Target, a bacterial L,D-transpeptidase: MGFLKDVIDKSYSKRVLFVNKKDQRLRLISQGKVYGEFYVTTARSGQTTISCDCKVGGKFRNIVLRGISRSYAKPVSYWIETTKYSYLFGVHDASWRKNFGTHRFLEDGSLGCINMHLKDIITVYNFVSPGDWFIIR

Starting nanobody, numbered sequentially along its chain: DVQLQESGGGLVQAGGSLRLSCAASGSTGGIEFMGWWRQAPGKEREFVARISVLGYEMLADSVKGRFTISIDSAENTLALQMNRLKPEDTAVYYCFARTDRTYWGQGTQVTVSS

In silico complex, binder last:
Amino acid sequence: MGFLKDVIDKSYSKRVLFVNKKDQRLRLISQGKVYGEFYVTTARSGQTTISCDCKVGGKFRNIVLRGISRSYAKPVSYWIETTKYSYLFGVHDASWRKNFGTHRFLEDGSLGCINMHLKDIITVYNFVSPGDWFIIR
Amino acid sequence: DVQLQESGGGLVQAGGSLRLSCAASGSTGGIEFMGWWRQAPGKEREFVARISVLGYEMLADSVKGRFTISIDSAENTLALQMNRLKPEDTAVYYCFARTDRTYWGQGTQVTVSS
């Protein structure tokens, strides 16, 4: 059981979007119960997916992410961010990624974002609302 | 607190360009990112673009390749360069700035005639 008591306790006040970097899973929790468990891919070696006990900030559809150099642009269909650190990362679909929840490509993890399969992020997107708990450990 | 002053809106023919500006004043040191939303008549507010103080950008797919967002850090001024404008870009454009809360400008009208 990878859950912390405090994450379960938070689920009694609001829904919880819980990302556990150690097991590469995102879990949806409400009223002490897990409503969904999904594979994710977080930052690769040399990069960081930030840990935080945060809230869901914004939810966006059909956006393009562009890095500092403007040398690439990544269209994504779903984006979910925290109220803090939203300029650094978010949860999004990753059509370029075949497998989630593994380290098969040791250097192929994200640059900081939390990647999910499209079908899974649709479920997550519909489950959470701004102000819900967004916990990354 | 942050105050936002928008400028640069107006009437332009399809295919033309406009540059919107948004000057931030007040307690600006806590701004994490600034950006633009727009609202066309009879429609809900729609995200356009934002840029973080570190230079990371997010753009609506509908404006990619046509709009460029930038910050002039020397003047605390956000800019939106809008090229190849289409009638569907017609809207009131609202500047926003994010600290621990979100601040909004009053909006500036952009009208693109065919």

All structures and changes in binding described here are predictions, not measurements.

## Step 1: Gly29Ser, Tyr56Phe, Leu59Thr

In the nanobody's CDR2, Tyr56 rests against target Gly67 and Ile68, and Leu59 forms a backbone hydrogen bond with target Val64. Gly29 in CDR1 has no lasting contact. Predicted engagement of the target intensifies, and this variant becomes the current lead.

Phe56 lies against target Leu65, Arg66, Gly67 and Trp79, Thr59 keeps the backbone bond, and Ser29 stays free. Shedding the hydroxyl may suit the ring to these partly nonpolar surroundings, though the replacements are not tested separately.

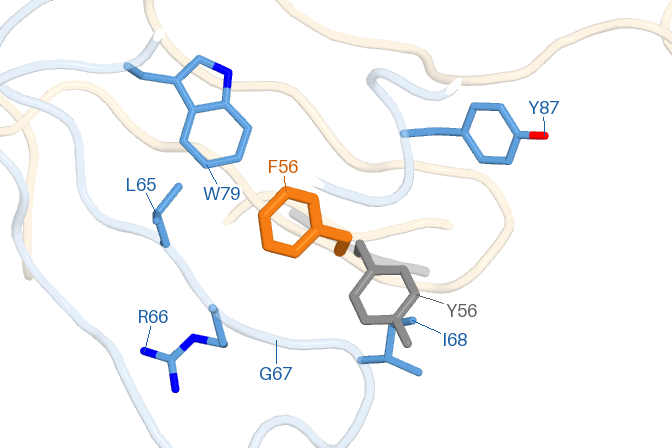
Tyr56Phe near target Leu65, Gly67 and Trp79, with the old side chain gray, the new one orange and target residues blue. Only one of the repeated predictions is pictured each time, with dashes for its possible hydrogen bonds; some don't hold up in repeat predictions, and the text doesn't count them.

## Step 2: Phe33Tyr, Arg98Lys, Thr102Glu

Phe33 in CDR1 grazes target Ser86 and Tyr87. In CDR3, Arg98 brushes target Thr83, while Thr102 makes no regular contact. The variant is flagged as probably tighter, by prediction, and takes over as the current lead.

Lys98 hydrogen-bonds to the Thr83 backbone, Tyr33 skims target Glu81 and Ser86, and Glu102 remains free. The lysine's bond may contribute, although binder Glu57 loses its salt bridge to target Arg66.

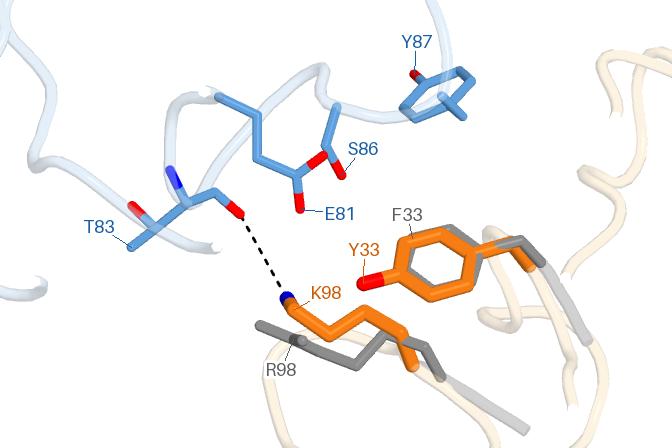
Phe33Tyr and Arg98Lys with target Glu81, Thr83, Ser86 and Tyr87.

## Step 3: Tyr33Thr, Leu54Val, Thr59Ser

Tyr33 skims target Glu81 and Ser86, Leu54 in CDR2 grazes target Ile68, Tyr87 and Leu88, and Thr59 bonds to target Val64. Essentially no effect on affinity is expected, so the current lead stays.

Val54 settles against Leu88, Thr33 brushes Tyr87, and Ser59 retains the backbone bond. Binder Ser52 and Val53 also gain contacts with Tyr87. The additions may simply offset what the larger side chains provided.

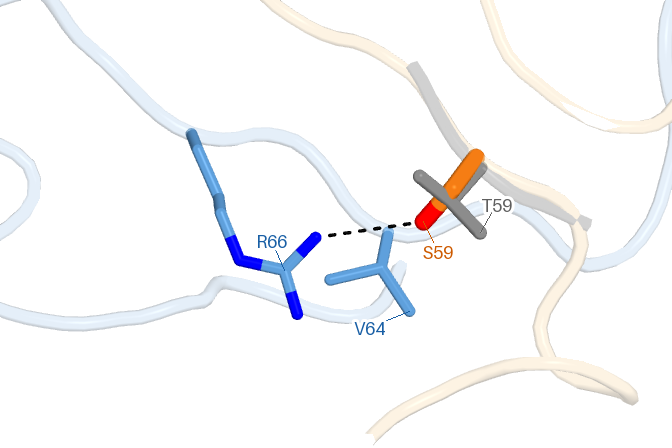
Thr59Ser beside target Val64 and Arg66.

## Step 4: Ser52Gln, Gly55Glu, Phe56Leu

Within CDR2, Ser52 leans on target Tyr87. Gly55 and Phe56 lightly touch target Arg66, Gly67 and Ile68, with the ring also reaching Tyr87. Predicted engagement wanes sharply, and the variant is dropped.

No reliable binding arrangement emerges, so there are no new contacts to read. Longer side chains at 52 and 55 may crowd the loop.

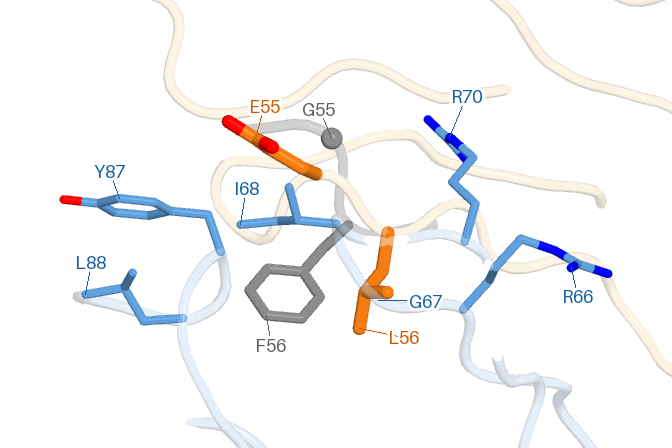
Phe56Leu and Gly55Glu laid onto the earlier design's pose, near target Arg66, Gly67, Ile68 and Tyr87.

## Step 5: Tyr33Ser, Arg50Tyr, Gly55Arg

Arg50 in CDR2 forms a salt bridge with target Glu81 and a hydrogen bond to the target Ser86 backbone. Tyr33 grazes those same residues, and Gly55 brushes target Arg66, Gly67 and Ile68. The prediction flags this variant as probably far looser than the current lead, which stands.

Its position on the target is uncertain. Tyrosine cannot reproduce arginine's charge pairing, and a bulky residue at 55 may add to the difficulty.

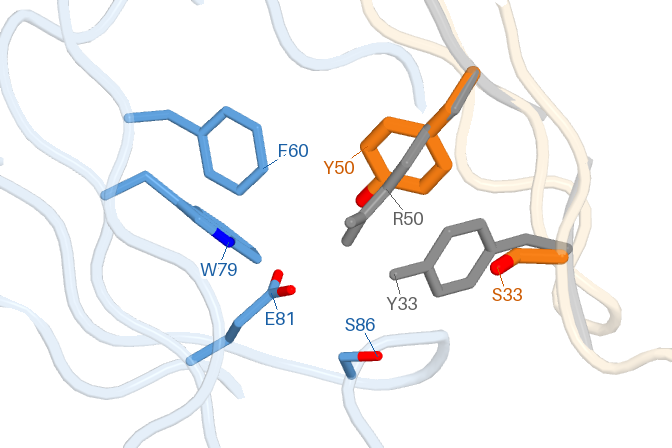
Arg50Tyr and Tyr33Ser laid onto the earlier design's pose, near target Trp79, Glu81 and Ser86.

## Step 6: Phe56Tyr, Thr59Leu, Lys98Glu

Phe56 skims target Arg66, Gly67, Ile68 and Tyr87, while Thr59 and Lys98 bond to the backbones of target Val64 and Thr83, respectively. The expected effect on affinity is strongly detrimental, and the current lead is kept.

The variant cannot be placed with confidence. It restores the starting residues at 56 and 59, and a negatively charged glutamate cannot donate the hydrogen bond that Lys98 supplied.

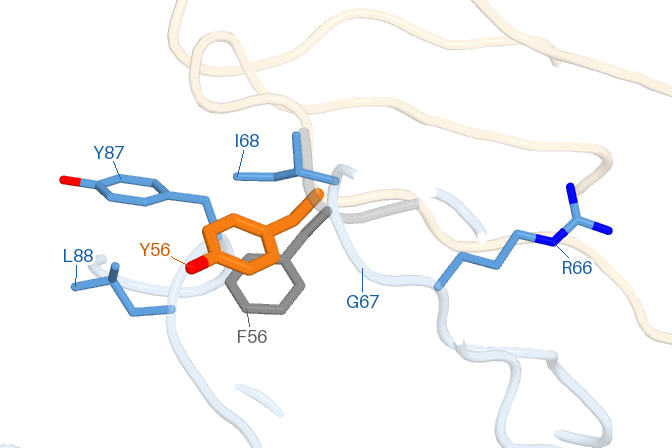
Phe56Tyr with target Arg66, Gly67, Ile68 and Tyr87.

## Step 7: Tyr33Phe, Phe56Tyr, Thr59Leu

All three positions return to their starting residues. In the current lead, Tyr33 grazes target Glu81 and Ser86, Phe56 skims target Arg66 through Ile68 and Tyr87, and Thr59 bonds to target Val64. Modelled engagement wanes, and nothing is carried forward.

Tyr56 lies against Gly67 and Ile68 again, Phe33 brushes Ser86 and Tyr87, and Leu59 keeps the backbone bond. Binder Glu57 regains its Arg66 salt bridge, evidently without compensating. The loss is milder than in step 6, suggesting that Lys98Glu contributed there, although position 33 also differs.

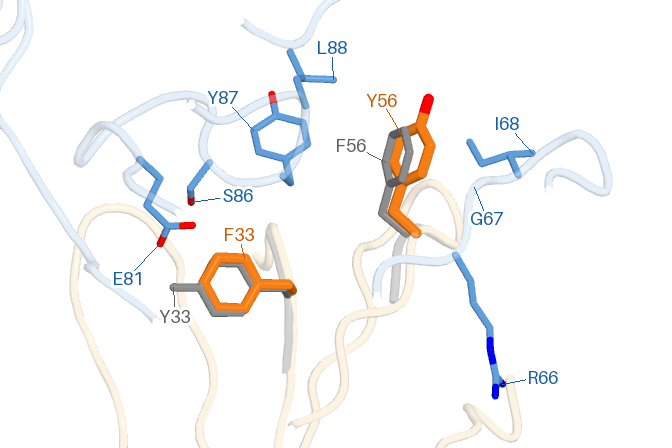
Phe56Tyr and Tyr33Phe with target Gly67, Ile68, Ser86 and Tyr87.

## Step 8: Arg50Thr, Phe56Leu, Met58Leu

Met58 in CDR2 nestles among target Phe60, Ile63, Leu65 and Trp79. Arg50 holds target Glu81 and Ser86, and Phe56 lightly touches the stretch around target Gly67. This variant is flagged as probably much looser in the prediction and is set aside.

No dependable complex results. Threonine lacks arginine's reach and charge, and branched leucine may fit the hydrophobic patch less well than flexible methionine.

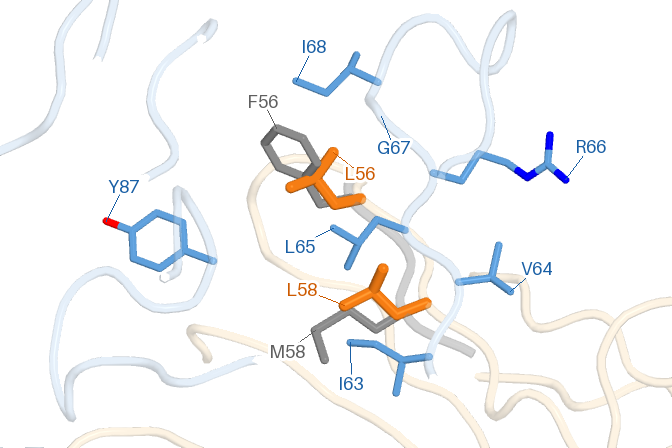
Met58Leu and Phe56Leu laid onto the earlier design's pose, near target Ile63, Leu65 and Gly67.

## Step 9: Ile51Asp, Val53Thr, Arg101Thr

Ile51 in CDR2 just reaches target Arg70. Neither Val53, in the same loop, nor Arg101 in CDR3 has a lasting contact. The predicted effect on affinity is beneficial, and the variant becomes the current lead.

Asp51 forms a salt bridge with Arg70, while both threonines stay free. The backbone of binder Ser52 now bonds to Arg70 too, and binder Phe56 gains a backbone bond with target Tyr87 and contact with target Leu88. The new charge pair plausibly steadies the whole loop, though its contribution is not isolated.

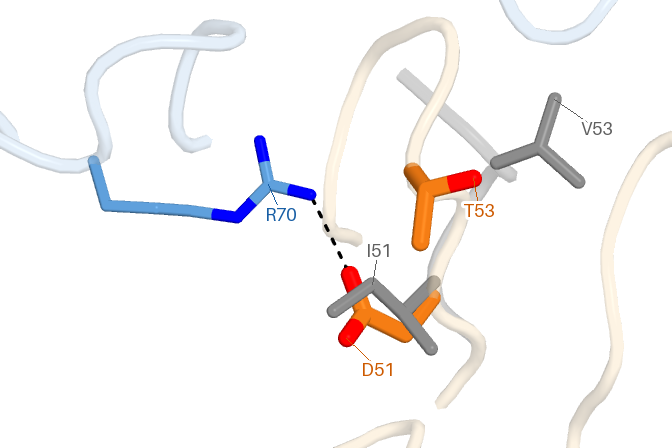
Ile51Asp and Val53Thr with target Arg70.

## Step 10: Glu32Ile, Asp51Glu, Gly55Arg

Glu32 in CDR1 rests on target Tyr87. Asp51 pairs with target Arg70, which also bonds to the Gly55 backbone. Computed engagement falls steeply, leaving the current lead in place.

Ile32 still meets Tyr87, but Glu51 and binder Ser52 lose Arg70. Arg55 bonds instead to the backbones of target Ile68 and Leu111, and binder Phe56 shifts from target Arg66 and Gly67 toward Leu65. The new bonds apparently cannot replace the network around Arg70.

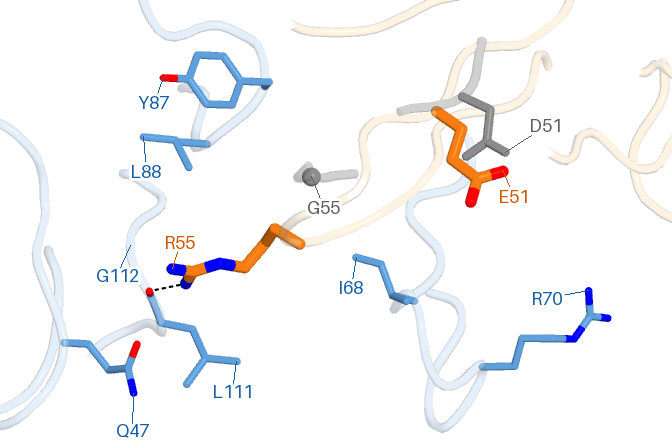
Gly55Arg and Asp51Glu with target Ile68, Arg70 and Leu111.

## Step 11: Asp51Glu, Phe56Tyr, Thr59Trp

Phe56 now sits among target Arg66, Gly67, Trp79, Leu88 and Cys113, with a backbone bond to Tyr87. Asp51 pairs with target Arg70, and Thr59 bonds to target Val64. The variant is flagged as probably far looser, as modelled, and is discarded.

Trp59 keeps the bond and adds contact with Val64 and Arg66. However, Tyr56 retreats to Gly67 and Ile68, Glu51 only grazes Arg70, binder Ser52 loses its Arg70 bond, and binder Met58 leaves target Phe60. Glutamate again forms no salt bridge, suggesting that length matters as well as charge.

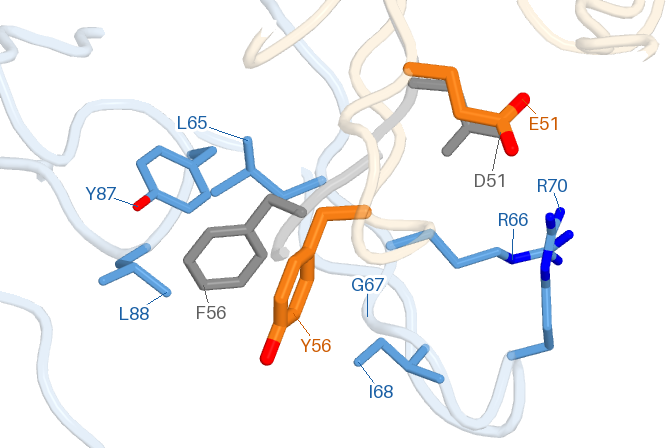
Phe56Tyr and Asp51Glu with target Gly67, Ile68, Arg70 and Leu88.

## Step 12: Asp51Ile, Thr53Ile, Thr59Leu

Asp51 holds target Arg70, Thr53 is free, and Thr59 bonds to target Val64. The expected effect on affinity is severely detrimental, so the current lead remains.

Neither isoleucine engages the target, while Leu59 keeps its bond and meets target Arg66. Arg70 releases binder Ser52 and Gly55 and bonds to the backbone of binder Ile69, as in the starting design. Binder Phe56 trades target Gly67 for Leu65. This supports the idea that Asp51 holds Arg70 against the loop.

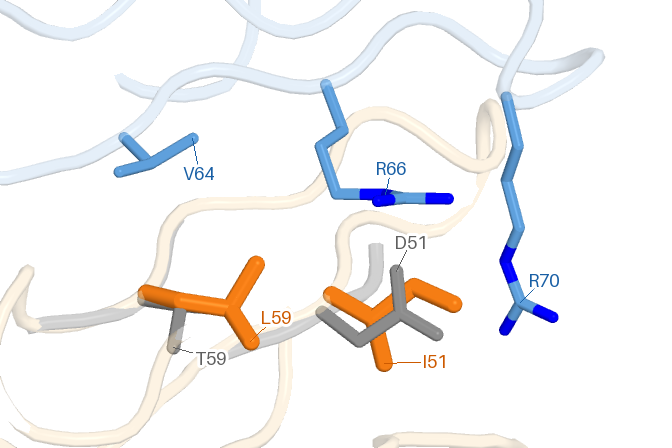
Thr59Leu and Asp51Ile with target Val64, Arg66 and Arg70.

## Step 13: Arg50Gln, Thr53Trp, Gly55Trp

Arg50 engages target Glu81 and Ser86, the Gly55 backbone bonds to target Arg70, and Thr53 has no regular partner. Predicted engagement weakens greatly, and the variant is not retained.

The binding arrangement is unresolved. Glutamine can hydrogen-bond but offers Glu81 no positive charge, and the large rings may obstruct the loop's approach.

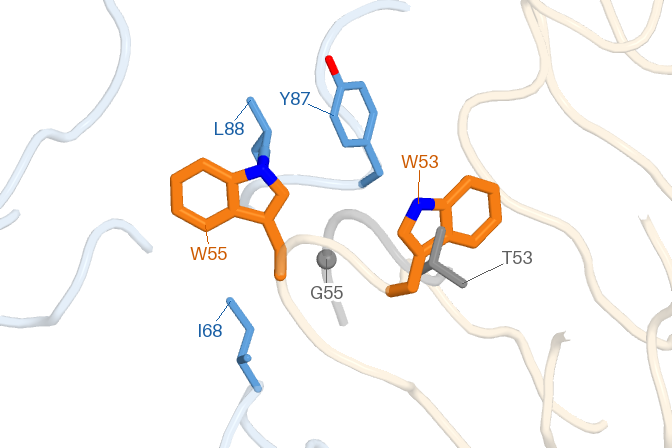
Gly55Trp and Thr53Trp with target Ile68, Tyr87 and Leu88.

## Step 14: Glu32Gly, Leu54Ile, Phe56Ser

Glu32 and Leu54 both lean on target Tyr87, and Phe56 occupies the site lined by target Trp79, Leu88 and Cys113. The prediction flags the variant as probably much looser than the current lead, which is kept.

Ile54 preserves the Tyr87 contact, but Gly32 loses it. Ser56 merely brushes target Arg66, Gly67 and Tyr87. Lost nonpolar packing is the likely cost, since serine cannot fill the space of a ring.

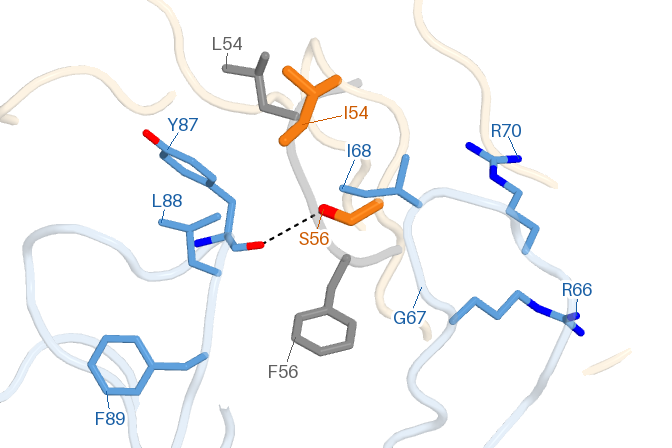
Phe56Ser and Leu54Ile with target Arg66, Gly67, Tyr87 and Leu88.

## Step 15: Asp51Met, Gly55Lys, Phe56Tyr

Asp51 and the Gly55 backbone hold target Arg70, while Phe56 reaches target Trp79, Leu88 and Cys113. The computed effect on affinity is heavily detrimental, and the current lead is unchanged.

Met51 and Lys55 only skim Arg70, and binder Ser52 and Glu57 lose their hold on it. Tyr56 again lies at target Gly67 and Ile68. Positive charge near Arg70 may be unwelcome, and the tyrosine hydroxyl seems to keep the ring from the phenylalanine's site.

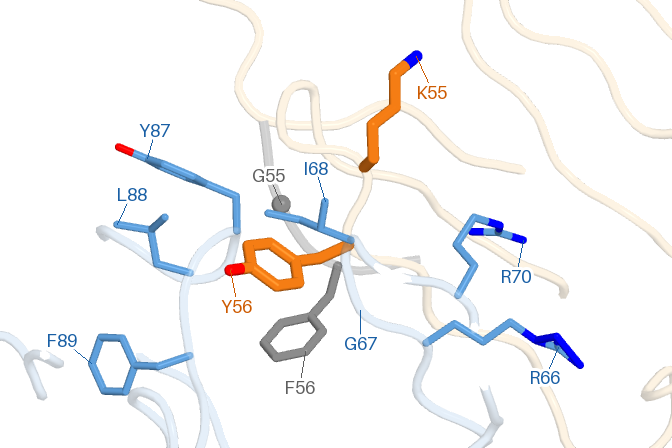
Phe56Tyr and Gly55Lys with target Gly67, Ile68 and Arg70.

## Step 16: Tyr33Asp, Asp51Tyr, Glu57Leu

Tyr33 grazes target Glu81, Ser86 and Tyr87, and Asp51 pairs with target Arg70. Glu57 in CDR2 lies against Arg70 and holds target Arg66 through a salt bridge and a backbone bond. Predicted engagement drops markedly, and the variant is abandoned.

Asp33 bonds to Ser86 and meets Tyr87, Tyr51 rests on target Ile68, and binder Leu54 gains target Leu88. Leu57 keeps the backbone bond and lies against Arg66, but both arginines lose their acidic partners, and binder Ser52 and Gly55 release Arg70. These losses probably outweigh the additions.

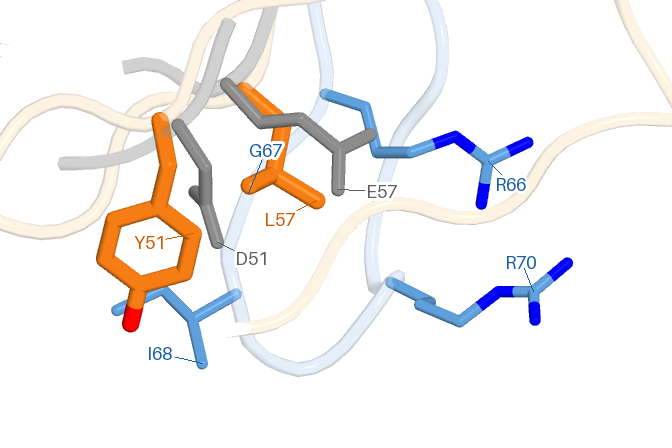
Glu57Leu and Asp51Tyr with target Arg66, Ile68 and Arg70.

## Step 17: Ser52Ala, Gly55Tyr, Thr59Pro

The backbones of Ser52 and Gly55 bond to target Arg70, and that of Thr59 to target Val64. This variant is flagged as probably far looser in the prediction, so the current lead stands.

No trustworthy placement is found. Proline lacks a backbone NH and may disrupt the strand pairing, while tyrosine may not fit where glycine did.

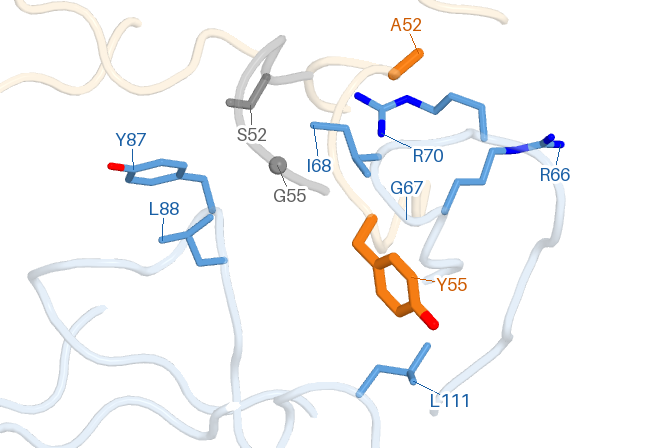
Gly55Tyr and Ser52Ala laid onto the earlier design's pose, near target Ile68, Arg70 and Tyr87.

## Step 18: Tyr33Phe, Arg50Thr, Met58Glu

Tyr33 skims target Glu81, Ser86 and Tyr87, Arg50 holds Glu81 and Ser86, and Met58 covers target Phe60, Ile63, Leu65 and Trp79. The expected effect on affinity is strongly detrimental, and the variant is dropped.

The complex remains ill-defined. Removing the salt bridge and putting a charge into a hydrophobic patch could each be responsible.

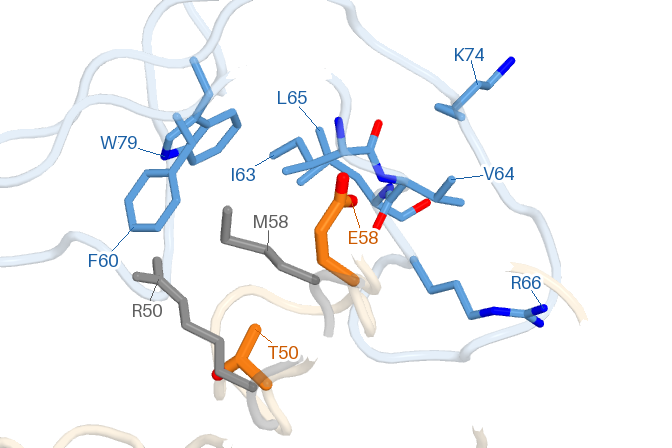
Met58Glu and Arg50Thr laid onto the earlier design's pose, near target Phe60, Ile63, Leu65 and Trp79.

## The final design

The best design overall comes from step 9 and carries the replacements of steps 1, 2 and 9. It has a confidently modelled interface and is predicted to bind far better than the start.

Final sequence: DVQLQESGGGLVQAGGSLRLSCAASGSTSGIEYMGWWRQAPGKEREFVARDSTLGFEMTADSVKGRFTISIDSAENTLALQMNRLKPEDTAVYYCFAKTDTEYWGQGTQVTVSS

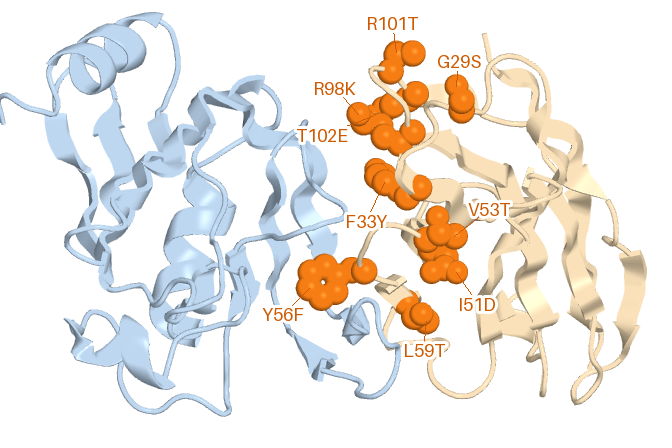
The final complex, with the target pale blue, the nanobody pale orange and side chains that differ from the start as orange spheres.

## What this target wants

The predictions favor an interface carried by CDR2, with binder positions 57, 59 and framework 61 bonding backbone to backbone with target Arg66, Val64 and Asn62. Complementary charges surround this pairing: binder Arg50 for target Glu81, Glu57 for target Arg66, and a short acid, Asp51, for target Arg70. The backbones of binder Ser52 and Gly55 complete the hold on Arg70.

For packing, they favor binder Phe56 against target Trp79, Leu88 and Cys113, and binder Met58 against target Phe60, Ile63, Leu65 and Trp79. Framework Trp37 and Phe47 help cover that patch, while binder Glu32 and Leu54 rest on target Tyr87. Threonine or serine appears acceptable at binder position 59.

Because replacements always come in groups, the warnings are inferences. In the binder, the predictions argue against removing Arg50, lengthening or neutralizing Asp51, putting a large side chain at 55, and hydroxylating or shrinking Phe56. Charge at 58 and proline at 59 also look risky, on thinner evidence.